Student: The target is large ribosomal subunit protein bL19 from Limosilactobacillus reuteri: MRQNKLIEKITASQLRDDIPEFRAGDTVRVHARIVEGSRERIQMFEGVVIKRHGAGISATYTVRKISNGVGVERTFPVHSPRVDKIDVLRYGRVRRAKLYYLRERTGKATRIAERRRDN

The starting antibody Fv is: VH: QVQLVQSGAEVKKPGASVKVSCKAFGYTSIHFDIHWVRQAPGQGLEWVGWIRIKNGKTNYAQKFQGRVTMTRDTSISTAYMELSRLRSDDTAVYYCARASRLNPKKIIWGQGTMVTVSS VL: DIQMTQSPSSVSASVGDRVTIACRASESIYGSLNWYQQRPGKAPQLLIYASFVLHSGVPSRFSGSGSGTDFTLTINSLQPEDFATYYCQQDYLDPWTFGGGTKLEIK

Predicted structure:
Amino acid sequence: MRQNKLIEKITASQLRDDIPEFRAGDTVRVHARIVEGSRERIQMFEGVVIKRHGAGISATYTVRKISNGVGVERTFPVHSPRVDKIDVLRYGRVRRAKLYYLRERTGKATRIAERRRDN
Amino acid sequence: QVQLVQSGAEVKKPGASVKVSCKAFGYTSIHFDIHWVRQAPGQGLEWVGWIRIKNGKTNYAQKFQGRVTMTRDTSISTAYMELSRLRSDDTAVYYCARASRLNPKKIIWGQGTMVTVSS
Amino acid sequence: DIQMTQSPSSVSASVGDRVTIACRASESIYGSLNWYQQRPGKAPQLLIYASFVLHSGVPSRFSGSGSGTDFTLTINSLQPEDFATYYCQQDYLDPWTFGGGTKLEIK
Repeated sequence: MRQNKLIEKITASQLRDDIPEFRAGDTVRVHARIVEGSRERIQMFEGVVIKRHGAGISATYTVRKISNGVGVERTFPVHSPRVDKIDVLRYGRVRRAKLYYLRERTGKATRIAERRRDN
Repeated sequence: QVQLVQSGAEVKKPGASVKVSCKAFGYTSIHFDIHWVRQAPGQGLEWVGWIRIKNGKTNYAQKFQGRVTMTRDTSISTAYMELSRLRSDDTAVYYCARASRLNPKKIIWGQGTMVTVSS
Repeated sequence: DIQMTQSPSSVSASVGDRVTIACRASESIYGSLNWYQQRPGKAPQLLIYASFVLHSGVPSRFSGSGSGTDFTLTINSLQPEDFATYYCQQDYLDPWTFGGGTKLEIK
């Protein structure tokens, strides 16, 4: 068996197909499963996705929150088996503000909103 | 789109066993659990347990330990719940529900299977 | 197991009314609370997940709030199609546990 074909087979079987749709700007709550002896519990990290990058098994995303005035960031593999659940709580503020702003329609403010290419 | 179809209604005598099936149509992912939830006539919802499709691992509510067995056959996208030593208070509609562990908002329910236990 | 206590057990209300249903967990579930609507003879349907996030296709008259142990479902302008039984459910830890349900009846 050629090693490239075995590696491709192993990698494909590790990919998740139930990853929520989310991108930079969205607010998520990541639930990491922690095993303590015979018990399991959930450690959460809730914040704004600031980066989602990579492809396949090496894909990652970074979540940032403000805790007592301090920025805290964590990077998670997209396909990590240790992430139990990802709640997508909100669309990014820019996207919501852009939609609301376009609904209200003002001249100069409309021009500023249209220059950005973020979601 | 994914749909869950359950086996038909069953009438059983006390002491017998029943095996309810839950077949997934559409998409066959291994990254979800099949939960079983029952509802006695006029009553609320009661969790029976789950089976993880990926590896067949199960977790049963304590009330059903020793009486319930959950299995799956991934080749036909079907999960099963077998309840033994039936009692009249096991009379209920039994639902299967597909829950993505990672993305809980994608829950899908079967139509339910009425199981009647009477002499 | 995490016990879910839901109140009231039934509500009688008119179209256009505001209805509030409470759900309390026996220990913190943080925000891992779902709300279901169930019509007679039908499977439960997800309304709200993560305490407050509306499921796809759910009208904006439905809202959820709360965290920790105390949660609320609110229907701001009751419609005839809202006649159903409502269940809260926690998915923080196994086993899933459900509130006892609230039957909403239209006067």

Tutor: All structures and binding effects here are computed rather than measured, so they may be mistaken.

Student: Numbering sequentially along each chain, heavy (HC) and light (LC), predict the consequence of LC P95T for target engagement.

Tutor: Probably no change. Neither proline nor threonine at this CDR-L3 position keeps a steady contact. Nearby, LC Leu93 replaces LC Tyr92 against target Ile42. The starting design remains our template, the best design so far.

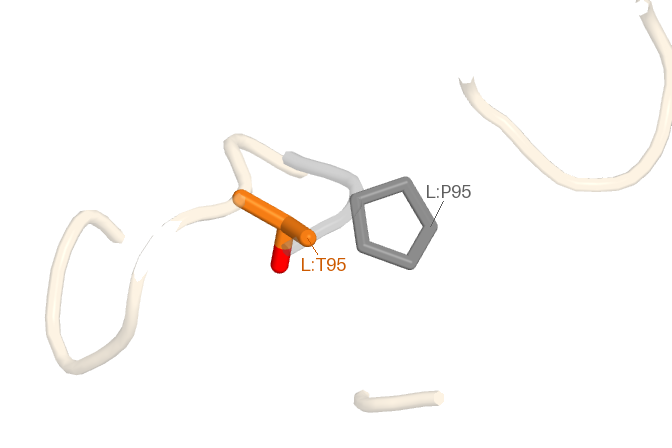
LC P95T, with the old side chain gray and the new orange; target residues, otherwise blue, are too distant to appear. Here and below, any dashes link polar atoms that lie close in one sampled model; only those that persist from model to model count as bonds in the text.

Student: Is HC R101Q a gain-of-affinity mutation?

Tutor: No, predicted affinity is about the same. In CDR-H3, arginine forms a salt bridge with target Asp84, whereas glutamine makes a backbone hydrogen bond to target Asp18. That bond and a new salt bridge from HC Lys105 to target Glu104 may offset the loss.

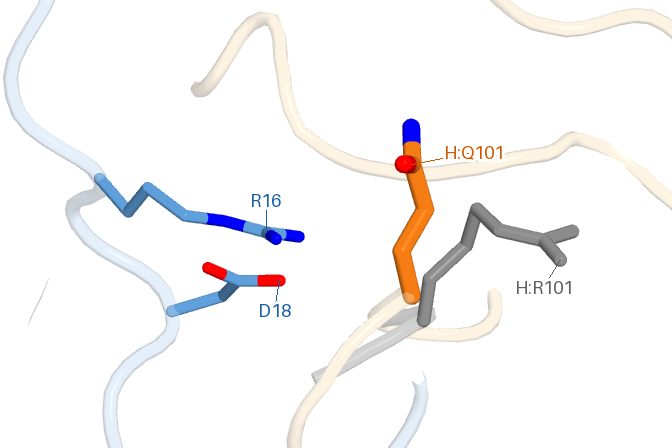
HC R101Q near target Arg16 and Asp18, with the old binder overlaid on the new pose.

Student: Say whether HC Y27P with HC L102F hurts or helps binding.

Tutor: Neither, as modelled. Proline in CDR-H1 gives up tyrosine's hydrogen bond and packing with target Asp17. The pose shifts, and phenylalanine in CDR-H3 extends leucine's packing to target Pro20 and Asp84 but lacks its backbone bonds to target Asp84 and Ile86. Gains and losses may cancel.

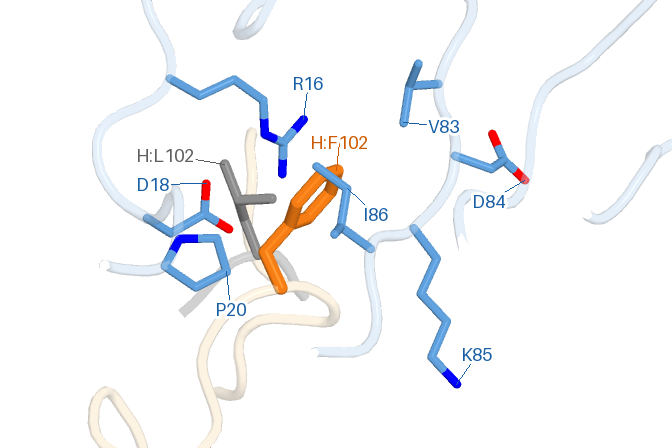
HC L102F among target Arg16, Asp18, Pro20 and Val83 to Ile86, with the binders overlaid.

Student: If LC L93I were the only difference from the template, would binding remain the same?

Tutor: No, it is expected to decrease. This CDR-L3 leucine only grazes target Ile42, and isoleucine holds no lasting contact. LC Tyr92 also leaves target Ile42, and LC Val53 leaves target Leu89. Branching closer to the backbone may disturb the loop's fit.

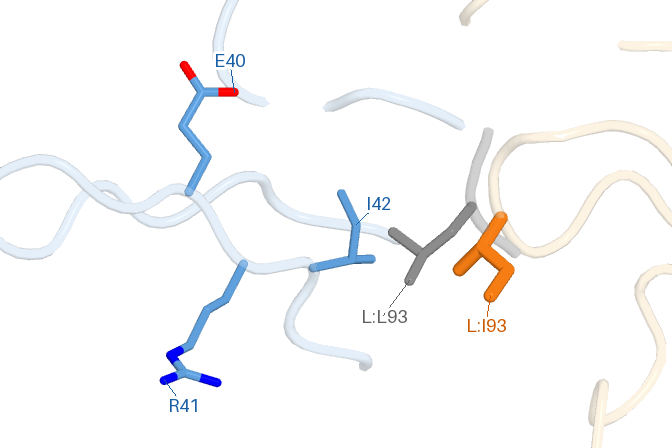
LC L93I beside target Glu40, Arg41 and Ile42.

Student: Can you tell me how binding shifts, if at all, with LC Y30Q?

Tutor: It shifts upward in the prediction, and this candidate becomes the template. Tyrosine and glutamine at this CDR-L1 position both rest against target Met44, so an aromatic ring seems unnecessary. The contacts don't explain the gain itself.

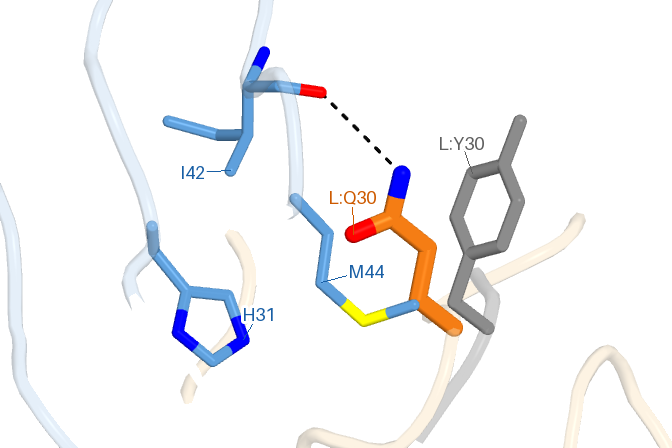
LC Y30Q with target His31, Ile42 and Met44.

Student: What do you predict for target engagement with HC P104T?

Tutor: Probably no change, so the template stays. This CDR-H3 position trades proline's packing against target Lys85 for threonine's hydrogen bond to target Asp87. Meanwhile HC Leu102 loses its packing with target Ile86, which may offset the new bond.

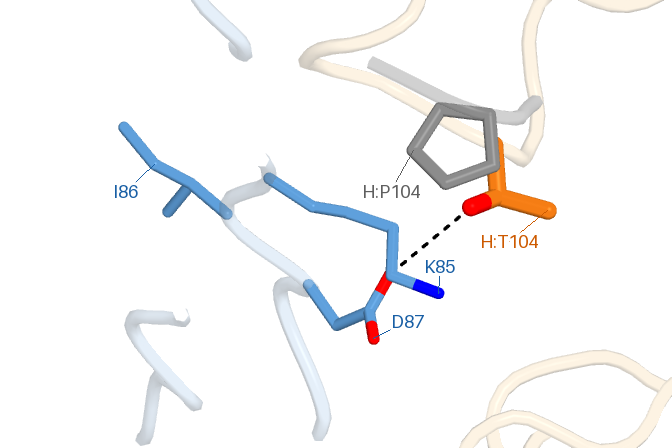
HC P104T beside target Lys85, Ile86 and Asp87.

Student: Does HC R101W bring a gain in affinity?

Tutor: No, predicted affinity falls sharply. Arginine pairs with target Asp84, despite the like charge of target Arg33 nearby. The tryptophan candidate cannot be placed reliably, so its contacts are unknown. Since glutamine is tolerated on the earlier template, the bulky ring is a likelier cause than the lost charge alone.

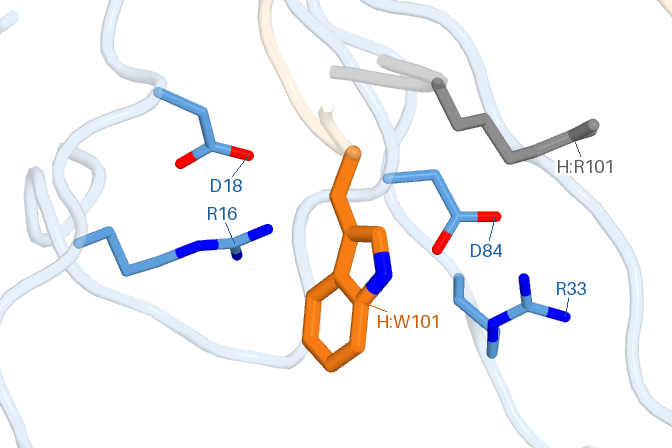
HC R101W with target Arg16, Asp18, Arg33 and Asp84.

Student: Does HC T28I together with LC P95T hurt or help?

Tutor: It helps predicted binding, and both mutations enter the template. Neither position holds a steady contact before or after. Elsewhere, HC Phe32 now meets target Asp18, and LC Asp94 forms a salt bridge with target Arg33 while approaching the like-charged target Glu40. The effect looks indirect, and neither mutation can take sole credit.

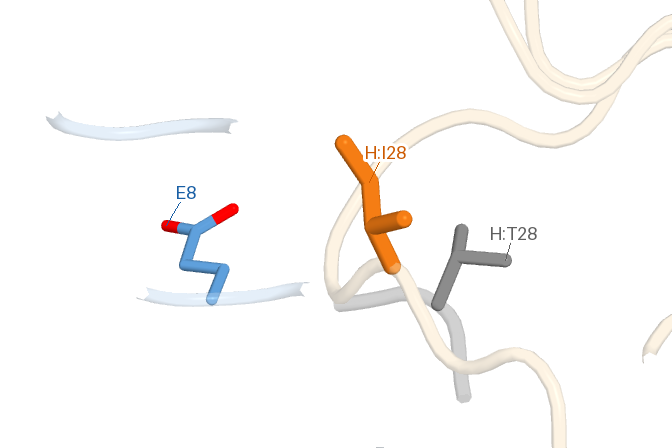
HC T28I near target Glu8, with the binders overlaid.

Student: With LC W96V as the only difference, would binding stay the same?

Tutor: Yes, it is expected to stay about level, and the template stands. Neither residue at this CDR-L3 position steadily touches the target, which may explain why losing the ring is tolerated, although HC Tyr27 lets go of target Asp17.

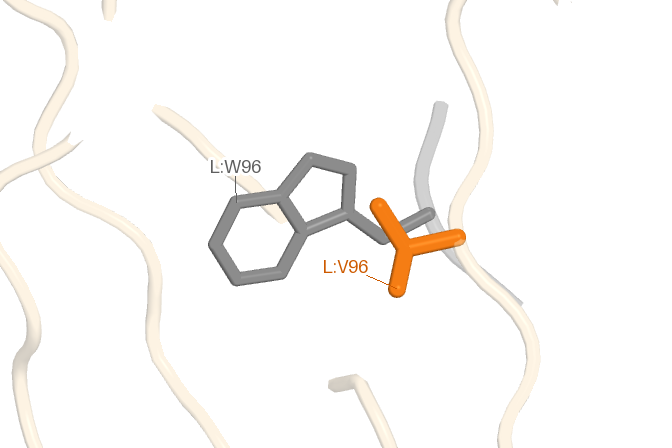
LC W96V, with no target residue close enough to draw.

Student: How does binding shift, if at all, with HC N103R?

Tutor: Downward, by prediction. This CDR-H3 asparagine hydrogen-bonds to the backbone of target Asp18 and lies against target Pro20. Arginine keeps both contacts and adds more, including with target Ile19, but CDR-H1 rearranges, and HC His31 loses its bond to target Leu15. The longer side chain may be accommodated at its neighbours' expense.

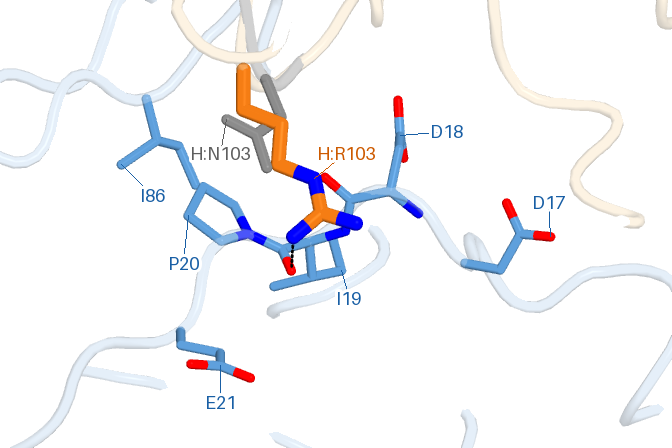
HC N103R with target Asp17 to Glu21 and Ile86.

Student: Predict what HC R52K with HC K105E does to engagement.

Tutor: It probably weakens it. HC position 52, in CDR-H2, has no stable contact either way. In CDR-H3, glutamate gains a salt bridge to target Arg116 where lysine has no steady partner. However, HC Leu102 loses target Val83 and LC Gln30 loses target Met44. That packing may matter more than the new bridge, though the mutations' effects cannot be separated.

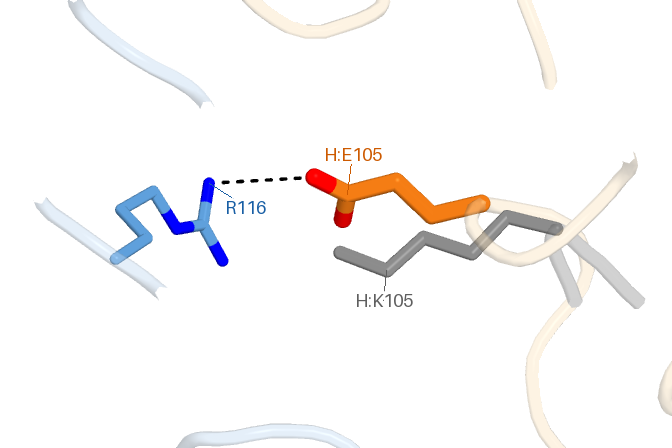
HC K105E with target Arg116.

Student: Is HC P104T plus LC W96V a gain-of-affinity combination?

Tutor: Yes, computed affinity improves, and both join the template. HC Thr104 only brushes target Lys85 and Asp87, replacing proline's packing against that lysine, while LC position 96 still lacks steady contact. LC Leu93 gains packing with target Arg41. Each mutation alone is about neutral, HC P104T on an earlier template, so they may cooperate, but the contacts don't show how.

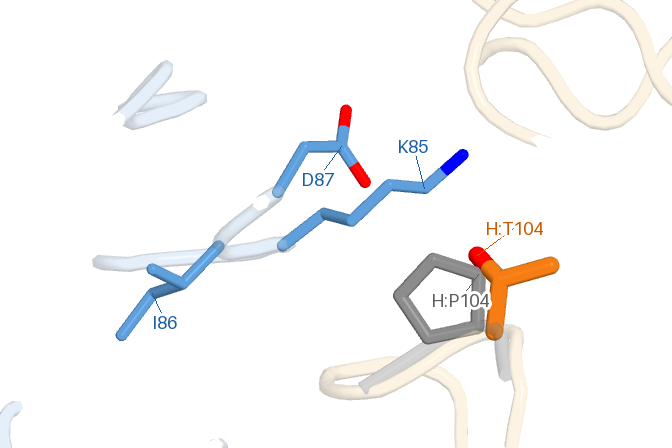
HC P104T with target Lys85, Ile86 and Asp87.

Student: Say whether HC I28T with LC D91E hurts or helps.

Tutor: Neither, in the prediction, so neither is kept. HC position 28 has no steady contact with either residue. In CDR-L3, the longer glutamate preserves aspartate's salt bridge to target Lys85 and adds packing there, while HC Phe32 loses target Asp18. Either acid seems able to serve that lysine.

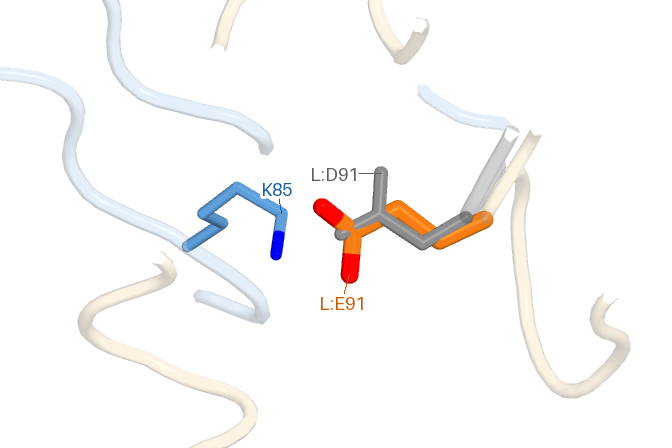
LC D91E with target Lys85.

Student: If only LC H55K were changed, would binding remain the same?

Tutor: Yes, roughly, as modelled. Neither histidine nor lysine at this CDR-L2 position engages the target consistently. HC Tyr27 moves its packing from target Asp17 to Glu8, with no apparent net benefit.

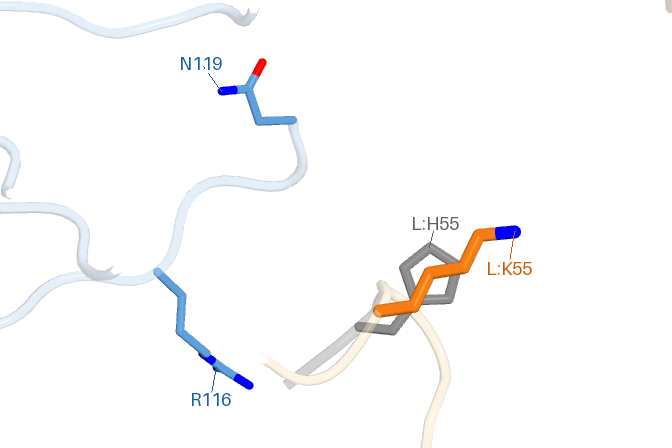
LC H55K near target Arg116 and Asn119.

Student: Could you tell me whether binding shifts with HC N103W?

Tutor: It is predicted to shift far downward. Tryptophan lies against target Pro20 and Glu21 but lacks asparagine's bond to the target Asp18 backbone. The pose moves, and HC His31 loses its packing with target Arg16. As arginine also hurts, this site seems to prefer a compact polar residue.

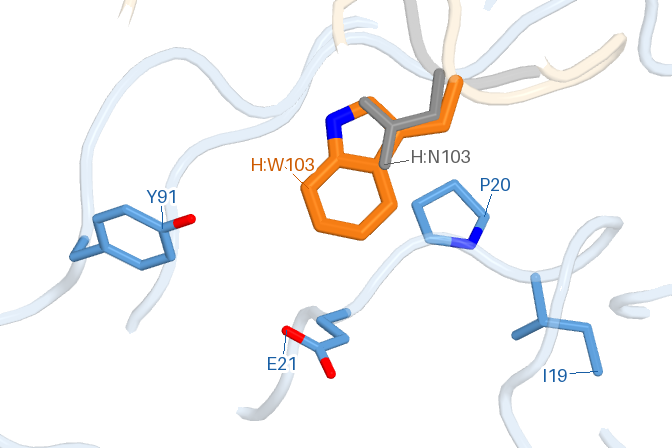
HC N103W with target Ile19, Pro20, Glu21 and Tyr91, with the binders overlaid.

Student: Predict the consequence of HC Y27K for engagement.

Tutor: Probably slightly stronger engagement, making this candidate the template. Tyrosine's hydrogen bond and packing with target Asp17 disappear, and lysine finds no steady partner. A positive charge might suit the acidic target Asp17 and Asp18 from a distance, but no contact accounts for the gain.

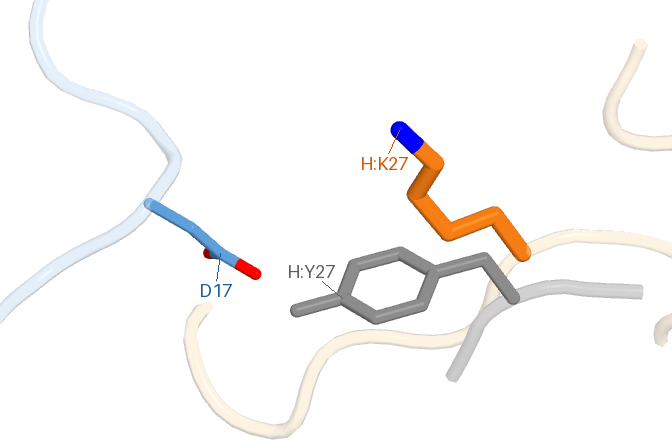
HC Y27K near target Asp17.

Student: Is LC V53Y a gain-of-affinity mutation?

Tutor: No, it greatly reduces predicted affinity. Both residues touch target Leu89, but with tyrosine the CDR-L2 neighbours lose their hold: LC Ala50 on target Asp87, and LC Phe52 on target Leu89. The larger ring may push the loop away from that strand.

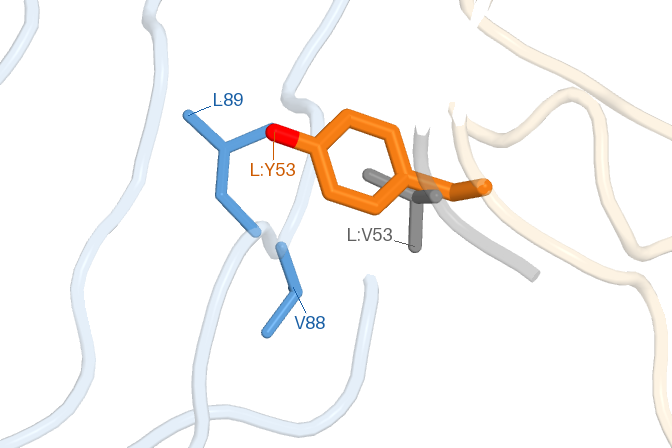
LC V53Y beside target Val88 and Leu89.

Student: Which candidate is best overall?

Tutor: The one carrying HC Y27K, T28I and P104T with LC Y30Q, P95T and W96V. It is predicted to bind far better than the start, with a confidently modelled interface: VH: QVQLVQSGAEVKKPGASVKVSCKAFGKISIHFDIHWVRQAPGQGLEWVGWIRIKNGKTNYAQKFQGRVTMTRDTSISTAYMELSRLRSDDTAVYYCARASRLNTKKIIWGQGTMVTVSS VL: DIQMTQSPSSVSASVGDRVTIACRASESIQGSLNWYQQRPGKAPQLLIYASFVLHSGVPSRFSGSGSGTDFTLTINSLQPEDFATYYCQQDYLDTVTFGGGTKLEIK

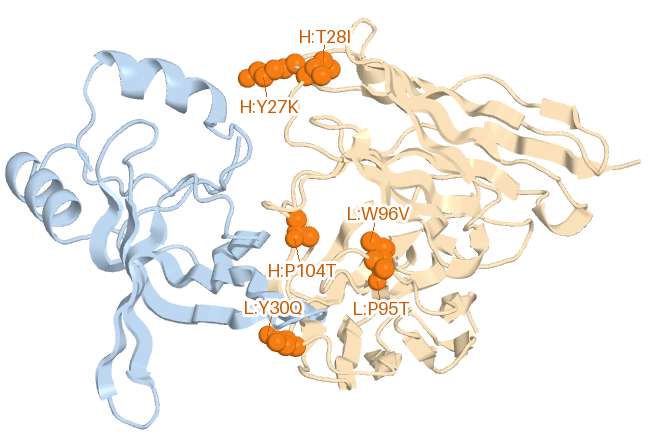
The final complex, with the target pale blue, the binder pale orange and side chains that differ from the start as orange spheres.

Student: What does this target want from a binder?

Tutor: The predictions favor a CDR-H3 that spans the target's Arg16 to Pro20 loop and its Val83 to Ile86 stretch. Hydrophobic HC Leu102 contacts both and pairs with the backbone of target Ile86. Small polar HC Ser100 and Asn103 bond to target Asp18, while HC Arg101 pairs with target Asp84, though glutamine is tolerated. HC Ser29 and His31 add hydrogen bonds to target Asp17 and Leu15.

On the light chain, they favor an acid at LC position 91 for target Lys85, LC Asp94 for target Arg33, and LC Gln30 against target Met44. LC Tyr92 and Leu93 cover target Ile42, while LC Phe52 and compact Val53 cover target Leu89.

They argue most strongly against tryptophan at HC 101 or 103 and tyrosine at LC 53, and also against HC Arg103, LC Ile93 and the HC R52K and K105E pair. Added contacts alone do not assure better predicted binding, and the gains come mostly from positions with little direct contact, around a preserved core.